Recognition of a Paenibacillaceae excinuclease by an antibody Fv

A site that mixes oily and charged groups poses a double problem: a binder must cover the nonpolar surface without depriving nearby charges of water or a partner. The target here, an excinuclease from Paenibacillaceae, offered such a site, with aromatic, aliphatic and arginine side chains on its strands and polar groups in the adjoining loops.

Target sequence: MNTRYRITRNADGNHPDQVMSVDEYKSYFGTQPDFEYTKEYSFRSAETTMTIQGDFFLWHVGEATIPFRYYEGDLYVAVSHEIIFQKMIEIAEHFDAQYIEG

Starting design: VH: EVQLVQSGAEVKKPGESLKISCKGSGYKFALYFIGWVRQMPGKGLEWMGIINLEQSDARYSPSFQGQVTISADKSITTAYLQWSSLKASDTAMYYCARIEKFAIFFTLDLWGQGTLVTVSS VL: DIVMTQTPLSSPVTLGQPASISCRSSQSLSNILGKSGVSWLQQRPGQPPRLLIYESSNRASGVPDRFSGSGAGTDFTLKISRVEAEDVGVYYCMQTDSGPTTFGGGTKVEIK

Predicted starting complex, target first:
């Protein structure tokens, strides 16, 4: 099963005028108490921490931190649990956007 | 097609240098790391290290720190594994694999075909 | 470093019968949203490894539903419900929970 999805308003590539800016996402997620914006994200499971740069909206749910990454107009998330899938749908509905694998 | 294509088999002598490659295609490279795994003849798998192609930021398993160099050329979506002076004990199959940057745990979801390196006198 | 101990070393199986492979970690692994950082890989003869199971129990894309993973803490299991001829190969567990990534020693599945 492919577990990566992207939230997009430009699924077919023909609507560049509908592409979301990172600032539009920042405005929305700034009102959401369970999200945190950061410019870097760190993995803990390698022999050393890998830190990557980007635009990340970290969803804090229980003891877990789930990164949503803005990249080239789309918001990416790895979906390995039903609660992440439902949150992704919620975000897509808010923005009147599609969610697609890949 | 989503794939990792590695450079061809190498036959070398001890003391020679070598650089092997792993080229990715068909996916957005910024969303993945590349990792390297060694498999000595008749043996299991060993983790060597990982690289972020966007920043050429490499990290090494303690067993391989100082033994190899992992590097990248993001303009051609290629990662490299390099020895300055090969040993006979470097004879092995070397695999690259991609790792999704946003999974809760590292997941090696796509593997290259492997590069056989033979080092003998 | 976390040691991953696989059993059995070899699993000869009659076609159509189940196979079960165990992997035990030297320390308890994290559980995040009911998942642990344990993957199962299949290596068919002469081929590169292929991801079967990730995050202890999630089936990778294109993997048949006869493969399943389970476990928590120190004990993890890969099951093949009905072994087929194409399932011959070596199976490895790996942990990506903490410290350097480490692999189990492998289990050879073969048709008897």
């Amino acid at each position: 099963m492919n577990t990566r999805y992207r939230i997009t308003r430009n699924a077919d590539g023909n609507h560049p005028d509908q592409v979301m800016s990172v600032d539009e996402y920042k405005s929305y997620f700034g009102t959401q108490p369970d999200f945190e914006y950061t410019k870097e994200y760190s993995f803990r499971s390698a022999e050393t921490t890998m830190t990557i740069q980007g635009d990340f909206f970290l969803w804090h749910v229980g003891e877990a931190t789930i990164p949503f990454r803005y990249y080239e107009g789309d918001l990416y998330v790895a979906v390995s649990h039903e609660i992440i899938f439902q949150k992704m749908i919620e975000i897509a509905e808010h923005f009147d956007a599609q969610y697609i694998e890949g | 097609e989503v794939q990792l294509v590695q450079s061809g088999a190498e036959v070398k002598k001890p003391g020679e240098s070598l650089k092997i490659s792993c080229k990715g295609s068909g996916y957005k490279f910024a969303l993945y790391f590349i990792g390297w795994v060694r498999q000595m003849p008749g043996k299991g798998l060993e983790w060597m290290g990982i690289i972020n192609l966007e920043q050429s930021d490499a990290r090494y398993s303690p067993s391989f720190q100082g033994q190899v160099t992992i590097s990248a050329d993001k303009s051609i979506t290629t990662a490299y594994l390099q020895w300055s002076s090969l040993k006979a004990s470097d004879t092995a199959m070397y695999y690259c694999a991609r790792i999704e940057k946003f999974a809760i745990f590292f997941t090696l979801d796509l593997w290259g075909q492997g590069t056989l390196v033979t080092v003998s006198s | 470093d976390i040691v991953m101990t696989q059993t059995p070393l070899s699993s000869p199986v009659t076609l159509g019968q189940p196979a079960s492979i165990s992997c035990r970690s030297s320390q308890s692994l994290s559980n995040i949203l009911g998942k642990s950082g344990v993957s199962w890989l299949q290596q068919r003869p002469g081929q590169p490894p292929r991801l079967l199971i990730y995050e202890s129990s999630n089936r990778a894309s294109g993997v048949p539903d006869r493969f399943s993973g389970s476990g928590a803490g120190t004990d993890f299991t890969l099951k093949i419900s009905r072994v087929e001829a194409e399932d011959v190969g070596v199976y490895y567990c790996m942990q990506t929970d903490s410290g350097p990534t480490t692999f189990g020693g492998g289990t050879k599945v073969e048709i008897k």

All structures and outcomes were computed rather than measured, with each edit judged by comparing predicted interfaces. Binder residues carry H: or L: for the heavy or light chain, target residues have no prefix, and numbering is sequential along each chain. Each trial began from the baseline, the best design so far, and its edits were carried forward only where stated.

1. The edit L:Thr101 to Pro replaced a residue of the third light-chain loop that grazed Ser45 and Glu47. The variant was predicted to bind about as well as the baseline. Proline kept no steady contact, and hydrogen bonds from H:Trp47 to Glu47 and H:Arg59 to Thr48 disappeared, while H:Gln55 gained one to the Gln53 backbone. The threonine had apparently contributed little.

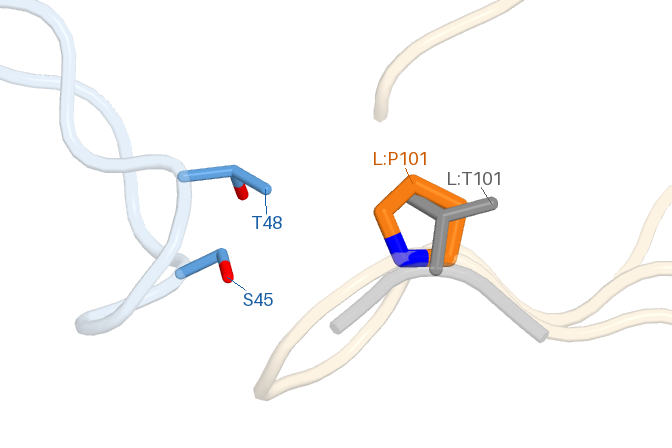
L:Thr101 to Pro is shown with Ser45 and Thr48, with the old side chain gray, the new one orange and target residues blue. Throughout, dashed lines are the polar contacts of just the one model drawn; the text follows the consensus of the predictions, so the two can differ.

2. This trial combined H:Lys28 to His, H:Leu31 to Glu and L:Glu55 to Leu. In the first heavy-chain loop, the lysine lay against Tyr71 and hydrogen-bonded to Tyr76, and the leucine touched Arg4, Tyr71 and Tyr76; L:Glu55 hydrogen-bonded to Ser80. Predicted binding was worse. H:His28 met Tyr76, and H:Glu31 formed a salt bridge with Arg69, but neither held Tyr71. L:Leu55 touched Ser80 without a hydrogen bond, and L:Leu33 left His81. Placing a charge among aromatic rings or removing the bond to Ser80 may have outweighed the new salt bridge.

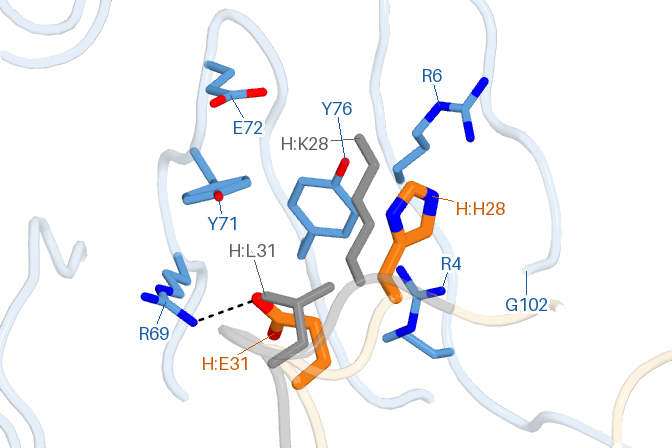
H:Leu31 to Glu and H:Lys28 to His appear with Arg4, Arg69, Tyr71 and Tyr76.

3. In the third light-chain loop, L:Thr96 to Ser altered a residue whose backbone hydrogen-bonded to Ser45. Predicted binding was essentially unchanged. Serine kept that bond, probably because a main-chain interaction had no need of threonine's methyl group.

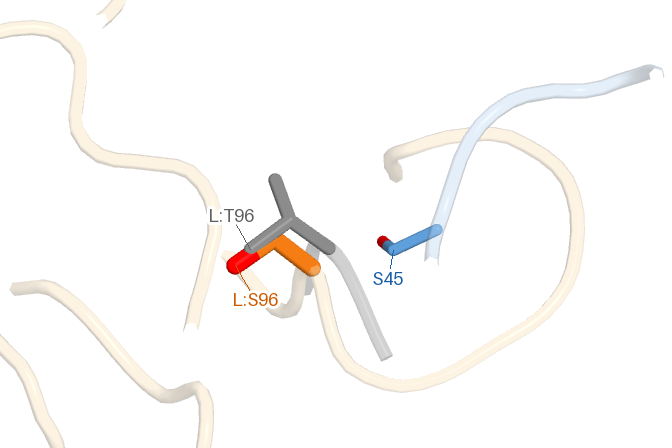
L:Thr96 to Ser is shown beside Ser45.

4. H:Asp57 to Phe changed a residue of the second heavy-chain loop that lightly brushed Met50 and Thr51. The design was predicted to bind neither better nor worse. The ring settled against Met50, but H:Phe33, H:Ile50 and H:Arg59 already covered that methionine, so further packing may have been redundant.

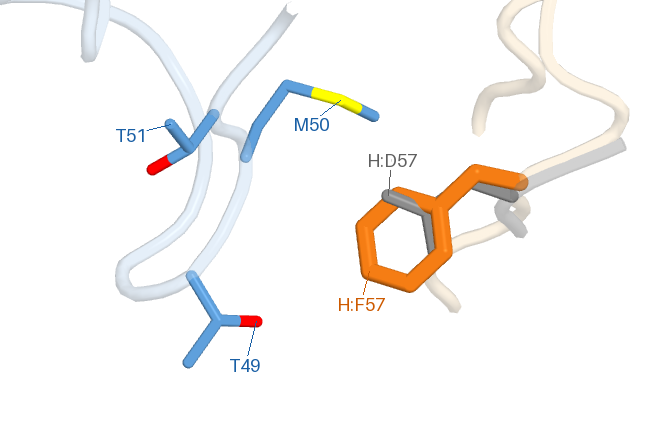
H:Asp57 to Phe appears with Thr49, Met50 and Thr51.

5. H:Lys28 to His was next made alone, replacing the lysine that touched Tyr71 and hydrogen-bonded to Tyr76. Modelled binding stayed level with the baseline. Histidine retained Tyr71 and gave up the hydrogen bond. This tolerance suggested that the loss in trial 2 arose from the other edits or from their combination.

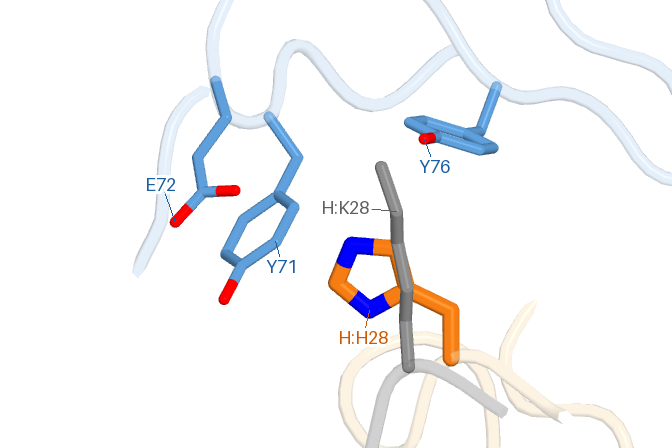
H:Lys28 to His is drawn with Tyr71, Glu72 and Tyr76.

6. L:Asp97 to Tyr enlarged a residue of the third light-chain loop that had only glancing contact with Arg44 and Ser45. The variant was predicted to bind far worse. Tyrosine scarcely reached Ala46, while L:Ile32 and L:Leu33 lost Ala64 and H:Ile104 lost Ile66. The bulky ring may have shifted the binder off this nonpolar patch, a cost that new contacts, including a salt bridge from H:Lys28 to Asp74, did not repay.

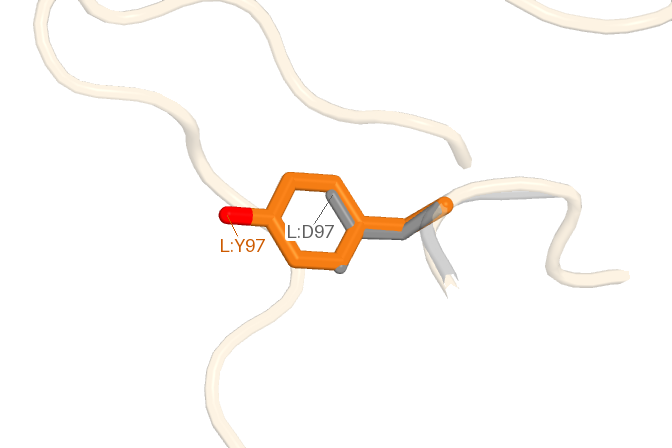
L:Asp97 to Tyr is shown with the old binder laid onto the new pose and no target residue near enough to draw.

7. L:Leu33 to Trp, L:Lys35 to Ser and L:Thr96 to Pro came together. The leucine, in the first light-chain loop, rested against Ala64, His81 and Ile83; the lysine skimmed Ser80; and the threonine backbone bonded to Ser45. Binding was predicted to be far worse. Tryptophan kept the leucine's partners and added Ile84, but L:Ser35 made no steady contact and proline, which has no amide hydrogen, lost the bond to Ser45. H:Ile104 also left Ile66, and the hydrogen bonds of L:Glu55 to Ser80 and H:Arg59 to Thr48 vanished. Crowding and an altered backbone were both plausible causes, and the trial did not separate them.

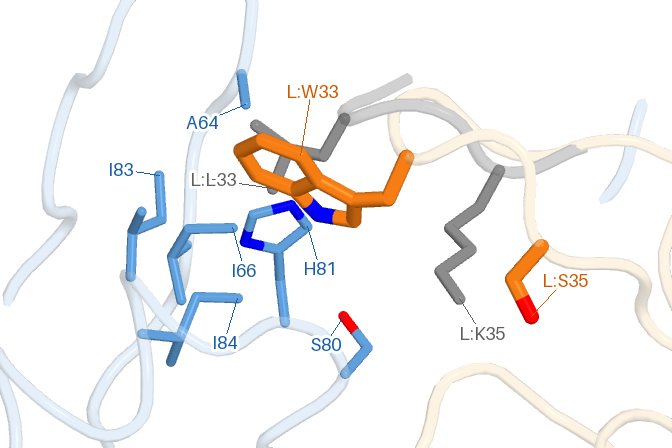
L:Leu33 to Trp and L:Lys35 to Ser appear with Ala64, Ile66, Ser80, His81, Ile83 and Ile84.

8. In the second light-chain loop, L:Asn58 to Pro replaced a residue in faint contact with Ser80. This design was predicted to bind worse. Proline had no lasting contact, and the hydrogen bonds of H:Trp47 to Glu47 and H:Arg59 to Thr48 were lost. Those bonds had also gone without penalty in trial 1, so the contacts did not clearly explain the result.

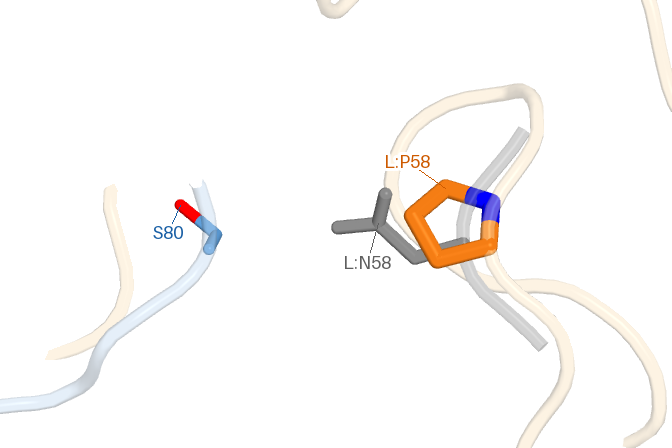
L:Asn58 to Pro is shown beside Ser80.

9. L:Thr101 to Lys returned to the threonine at the fringe of Ser45 and Glu47. The variant was predicted to bind better and became the baseline. Lysine only brushed Ser45 and Ala46, and H:Ile50 lost Met50. H:Gln55 bonded to the Gln53 backbone, but it had done so in neutral trials too. A long, positive side chain may have suited the loop bearing Glu47, although no salt bridge appeared.

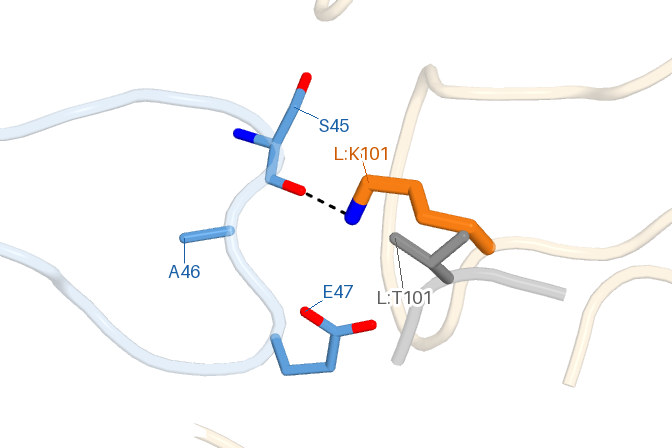
L:Thr101 to Lys is drawn with Ser45, Ala46 and Glu47.

10. L:Lys101 to Val exchanged that lysine, lightly touching Ser45 and Ala46, for a short, branched residue. Predicted binding became worse. Valine just reached Ala46; H:Arg59 lost its bond to the Thr49 backbone and H:Phe102 left Phe43, although H:Ile50 and H:Phe106 gained contacts. Like threonine and proline, valine lacked lysine's reach and charge, either of which might have mattered.

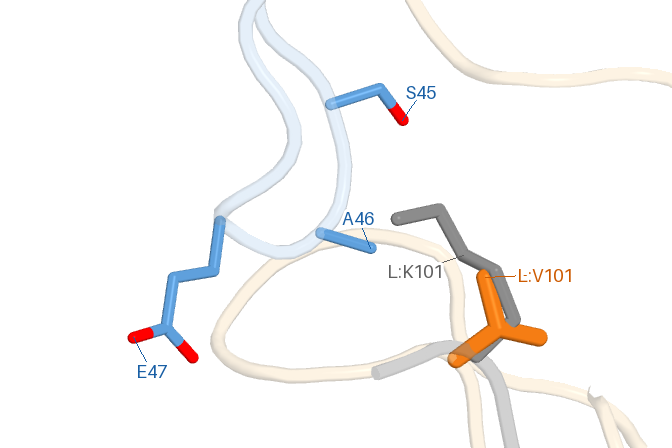
L:Lys101 to Val is drawn with Ser45, Ala46 and Glu47.

11. L:Leu33 to His altered the leucine that lay against Ala64, His81 and Ile83 and now also bonded to His81 through its backbone. The design was predicted to bind far worse. Histidine retained only the packing against His81, while H:Ile104 lost Ile66 and H:Phe102 lost Pro67. A flat, polar ring was probably a poor substitute for an aliphatic group on this largely nonpolar surface.

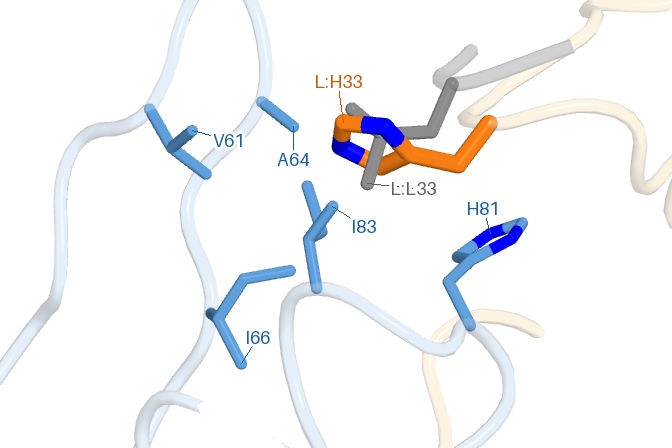
L:Leu33 to His appears with Val61, Ala64, Ile66, His81 and Ile83.

12. In the third heavy-chain loop, H:Glu100 to Tyr replaced the baseline's salt-bridge partner for Arg4. The prediction was for worse binding. Tyrosine lay against Arg4 and Ala78, but neutral packing apparently could not make up for a carboxylate paired with the arginine's positive charge.

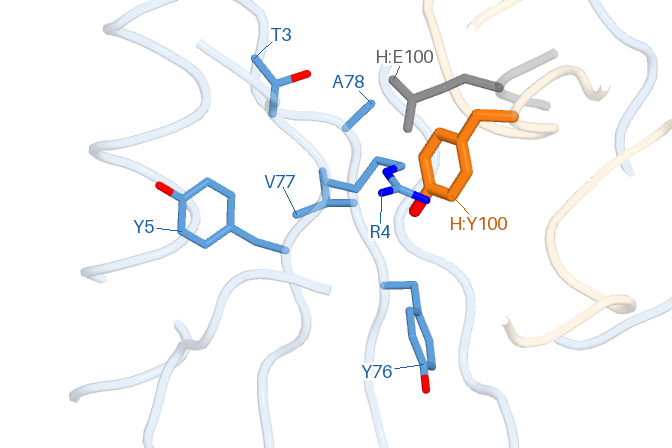
H:Glu100 to Tyr is shown with Arg4, Tyr76, Ala78 and their neighbours.

13. H:Phe102 to Leu, in the same loop, removed a ring that contacted Phe43, Phe56, Pro67 and Arg69. Binding was predicted to be better, and the edit joined the baseline. Leucine kept Pro67 and Arg69 and traded the phenylalanines for Tyr76. Elsewhere, H:Leu31 closed onto Tyr71, H:Ile50 onto Met50 and L:Lys101 onto Ala46, suggesting that the smaller side chain let the surrounding loops sit more snugly.

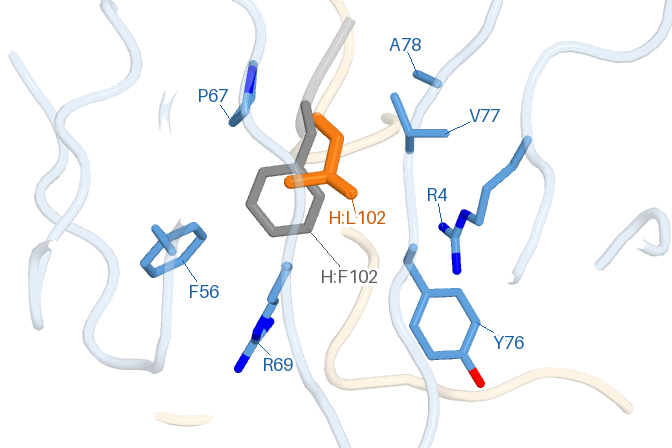
H:Phe102 to Leu appears with Phe56, Pro67, Arg69, Tyr76 and nearby residues.

14. This trial joined H:Leu53 to Pro, in the second heavy-chain loop, with H:Lys101 to Pro and H:Thr107 to Ala, in the third. Only the lysine had steady target contact, lying against Ile52 with its charge near the similarly positive Arg69. The variant was predicted to bind better, and all three edits entered the baseline. H:Pro101 touched Phe43 and Ile52, while the other new residues remained out of contact. H:Ile50 and H:Ile99 also reached Phe43, although H:Ala30 loosened from Arg69 and Tyr71 and H:Lys28 lost a salt bridge with Glu72. Relief of charge repulsion and fuller burial of Phe43 were likely contributors, but no single edit could be credited.

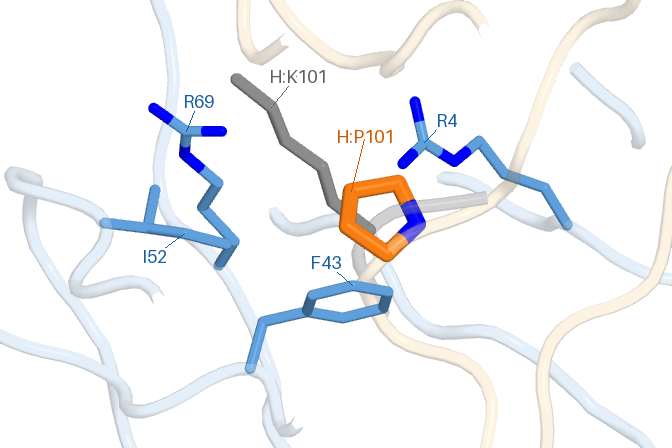
H:Lys101 to Pro is drawn with Arg4, Phe43, Ile52 and Arg69.

15. L:Arg59 to Lys changed a residue of the second light-chain loop that had no persistent contact with the target. The design was predicted to bind much like the baseline. Lysine also stayed clear, and an exchange that preserved charge outside the interface presumably disturbed little.

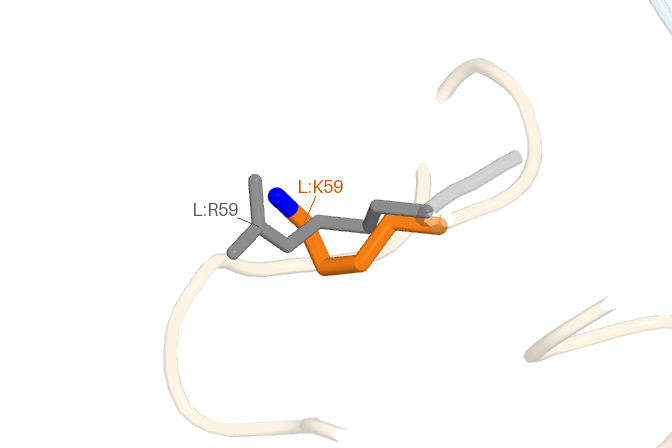
L:Arg59 to Lys is shown with no target residue close enough to draw.

16. H:Lys28 to Asp reversed the charge of a side chain then resting against Tyr71 and Tyr76. Predicted binding hardly moved. Aspartate merely grazed Tyr71, which, together with the histidine of trial 5, suggested that this position contributed little despite its contacts.

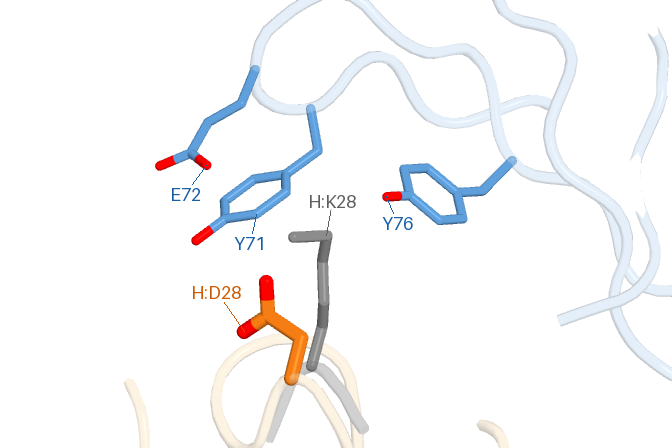
H:Lys28 to Asp appears with Tyr71, Glu72 and Tyr76.

17. H:Ala30 to Val, H:Glu100 to Asp and H:Phe106 to Gly were made together. The alanine skimmed Arg69 and Tyr71, the glutamate paired with Arg4 and touched Ala78, and the phenylalanine lay against Phe43. The variant was predicted to bind about equally well, so the baseline stood. Valine brushed Tyr71, aspartate preserved the salt bridge, and glycine made no steady contact. H:Glu54 gained a salt bridge with Arg69 and H:Leu102 reached Arg4, so gains may have offset the lost packing.

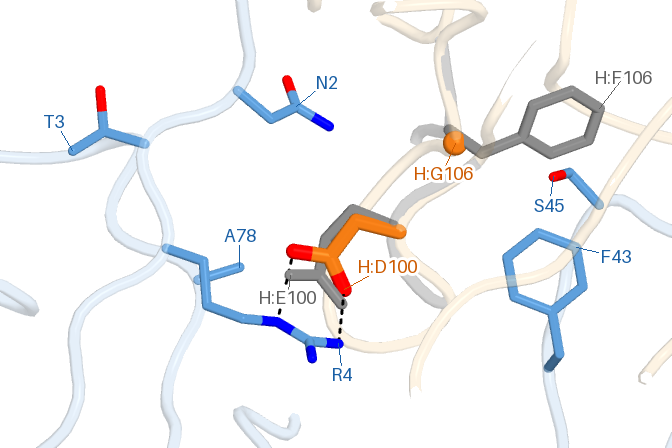
H:Glu100 to Asp and H:Phe106 to Gly are shown with Arg4, Phe43, Ser45 and Ala78.

The best design overall came from trial 14 and was predicted to bind far better than the start, with a confidently modelled interface. It carried L:Thr101 to Lys, H:Phe102 to Leu, H:Leu53 to Pro, H:Lys101 to Pro and H:Thr107 to Ala.

Final design: VH: EVQLVQSGAEVKKPGESLKISCKGSGYKFALYFIGWVRQMPGKGLEWMGIINPEQSDARYSPSFQGQVTISADKSITTAYLQWSSLKASDTAMYYCARIEPLAIFFALDLWGQGTLVTVSS VL: DIVMTQTPLSSPVTLGQPASISCRSSQSLSNILGKSGVSWLQQRPGQPPRLLIYESSNRASGVPDRFSGSGAGTDFTLKISRVEAEDVGVYYCMQTDSGPKTFGGGTKVEIK

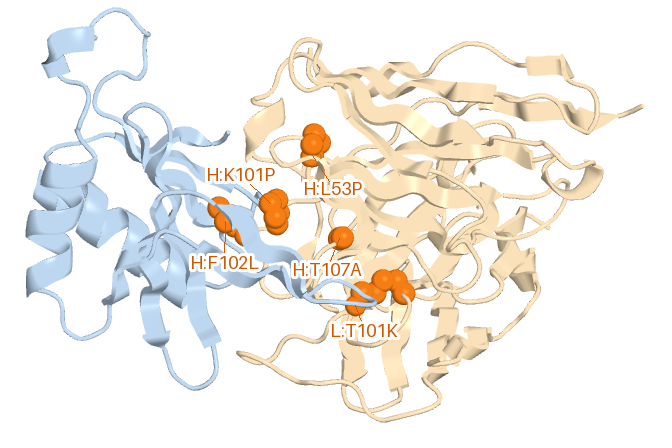
The whole final complex is shown with the target pale blue, the binder pale orange and side chains that differ from the start as orange spheres.

The predictions favored nonpolar cover across the site. H:Phe33, H:Ile50, H:Ile99 and H:Pro101 covered the patch of Phe43, Met50 and Ile52. H:Leu31 and H:Leu102 lay against Arg69 and Tyr76, with leucine preferred to phenylalanine at H:102. Aliphatic side chains at L:32, L:33 and H:104 held the patch of Ala64, Ile66 and Ile83, and every large fall in predicted binding coincided with H:Ile104 leaving Ile66.

Around this packing, the predictions favored an acid at H:100 for Arg4, lysine at L:101 beside the loop from Ser45 to Glu47 and, less certainly, an uncharged residue at H:101 near Arg69. Polar side chains at H:55, H:59, L:55 and L:58 supplied hydrogen bonds, while H:28, H:57 and L:59 tolerated the replacements tried. The predictions argued against histidine at L:33, tyrosine at L:97 or H:100, and proline at L:58, and more generally against adding local contact at the expense of a salt bridge or the fit of neighbouring loops.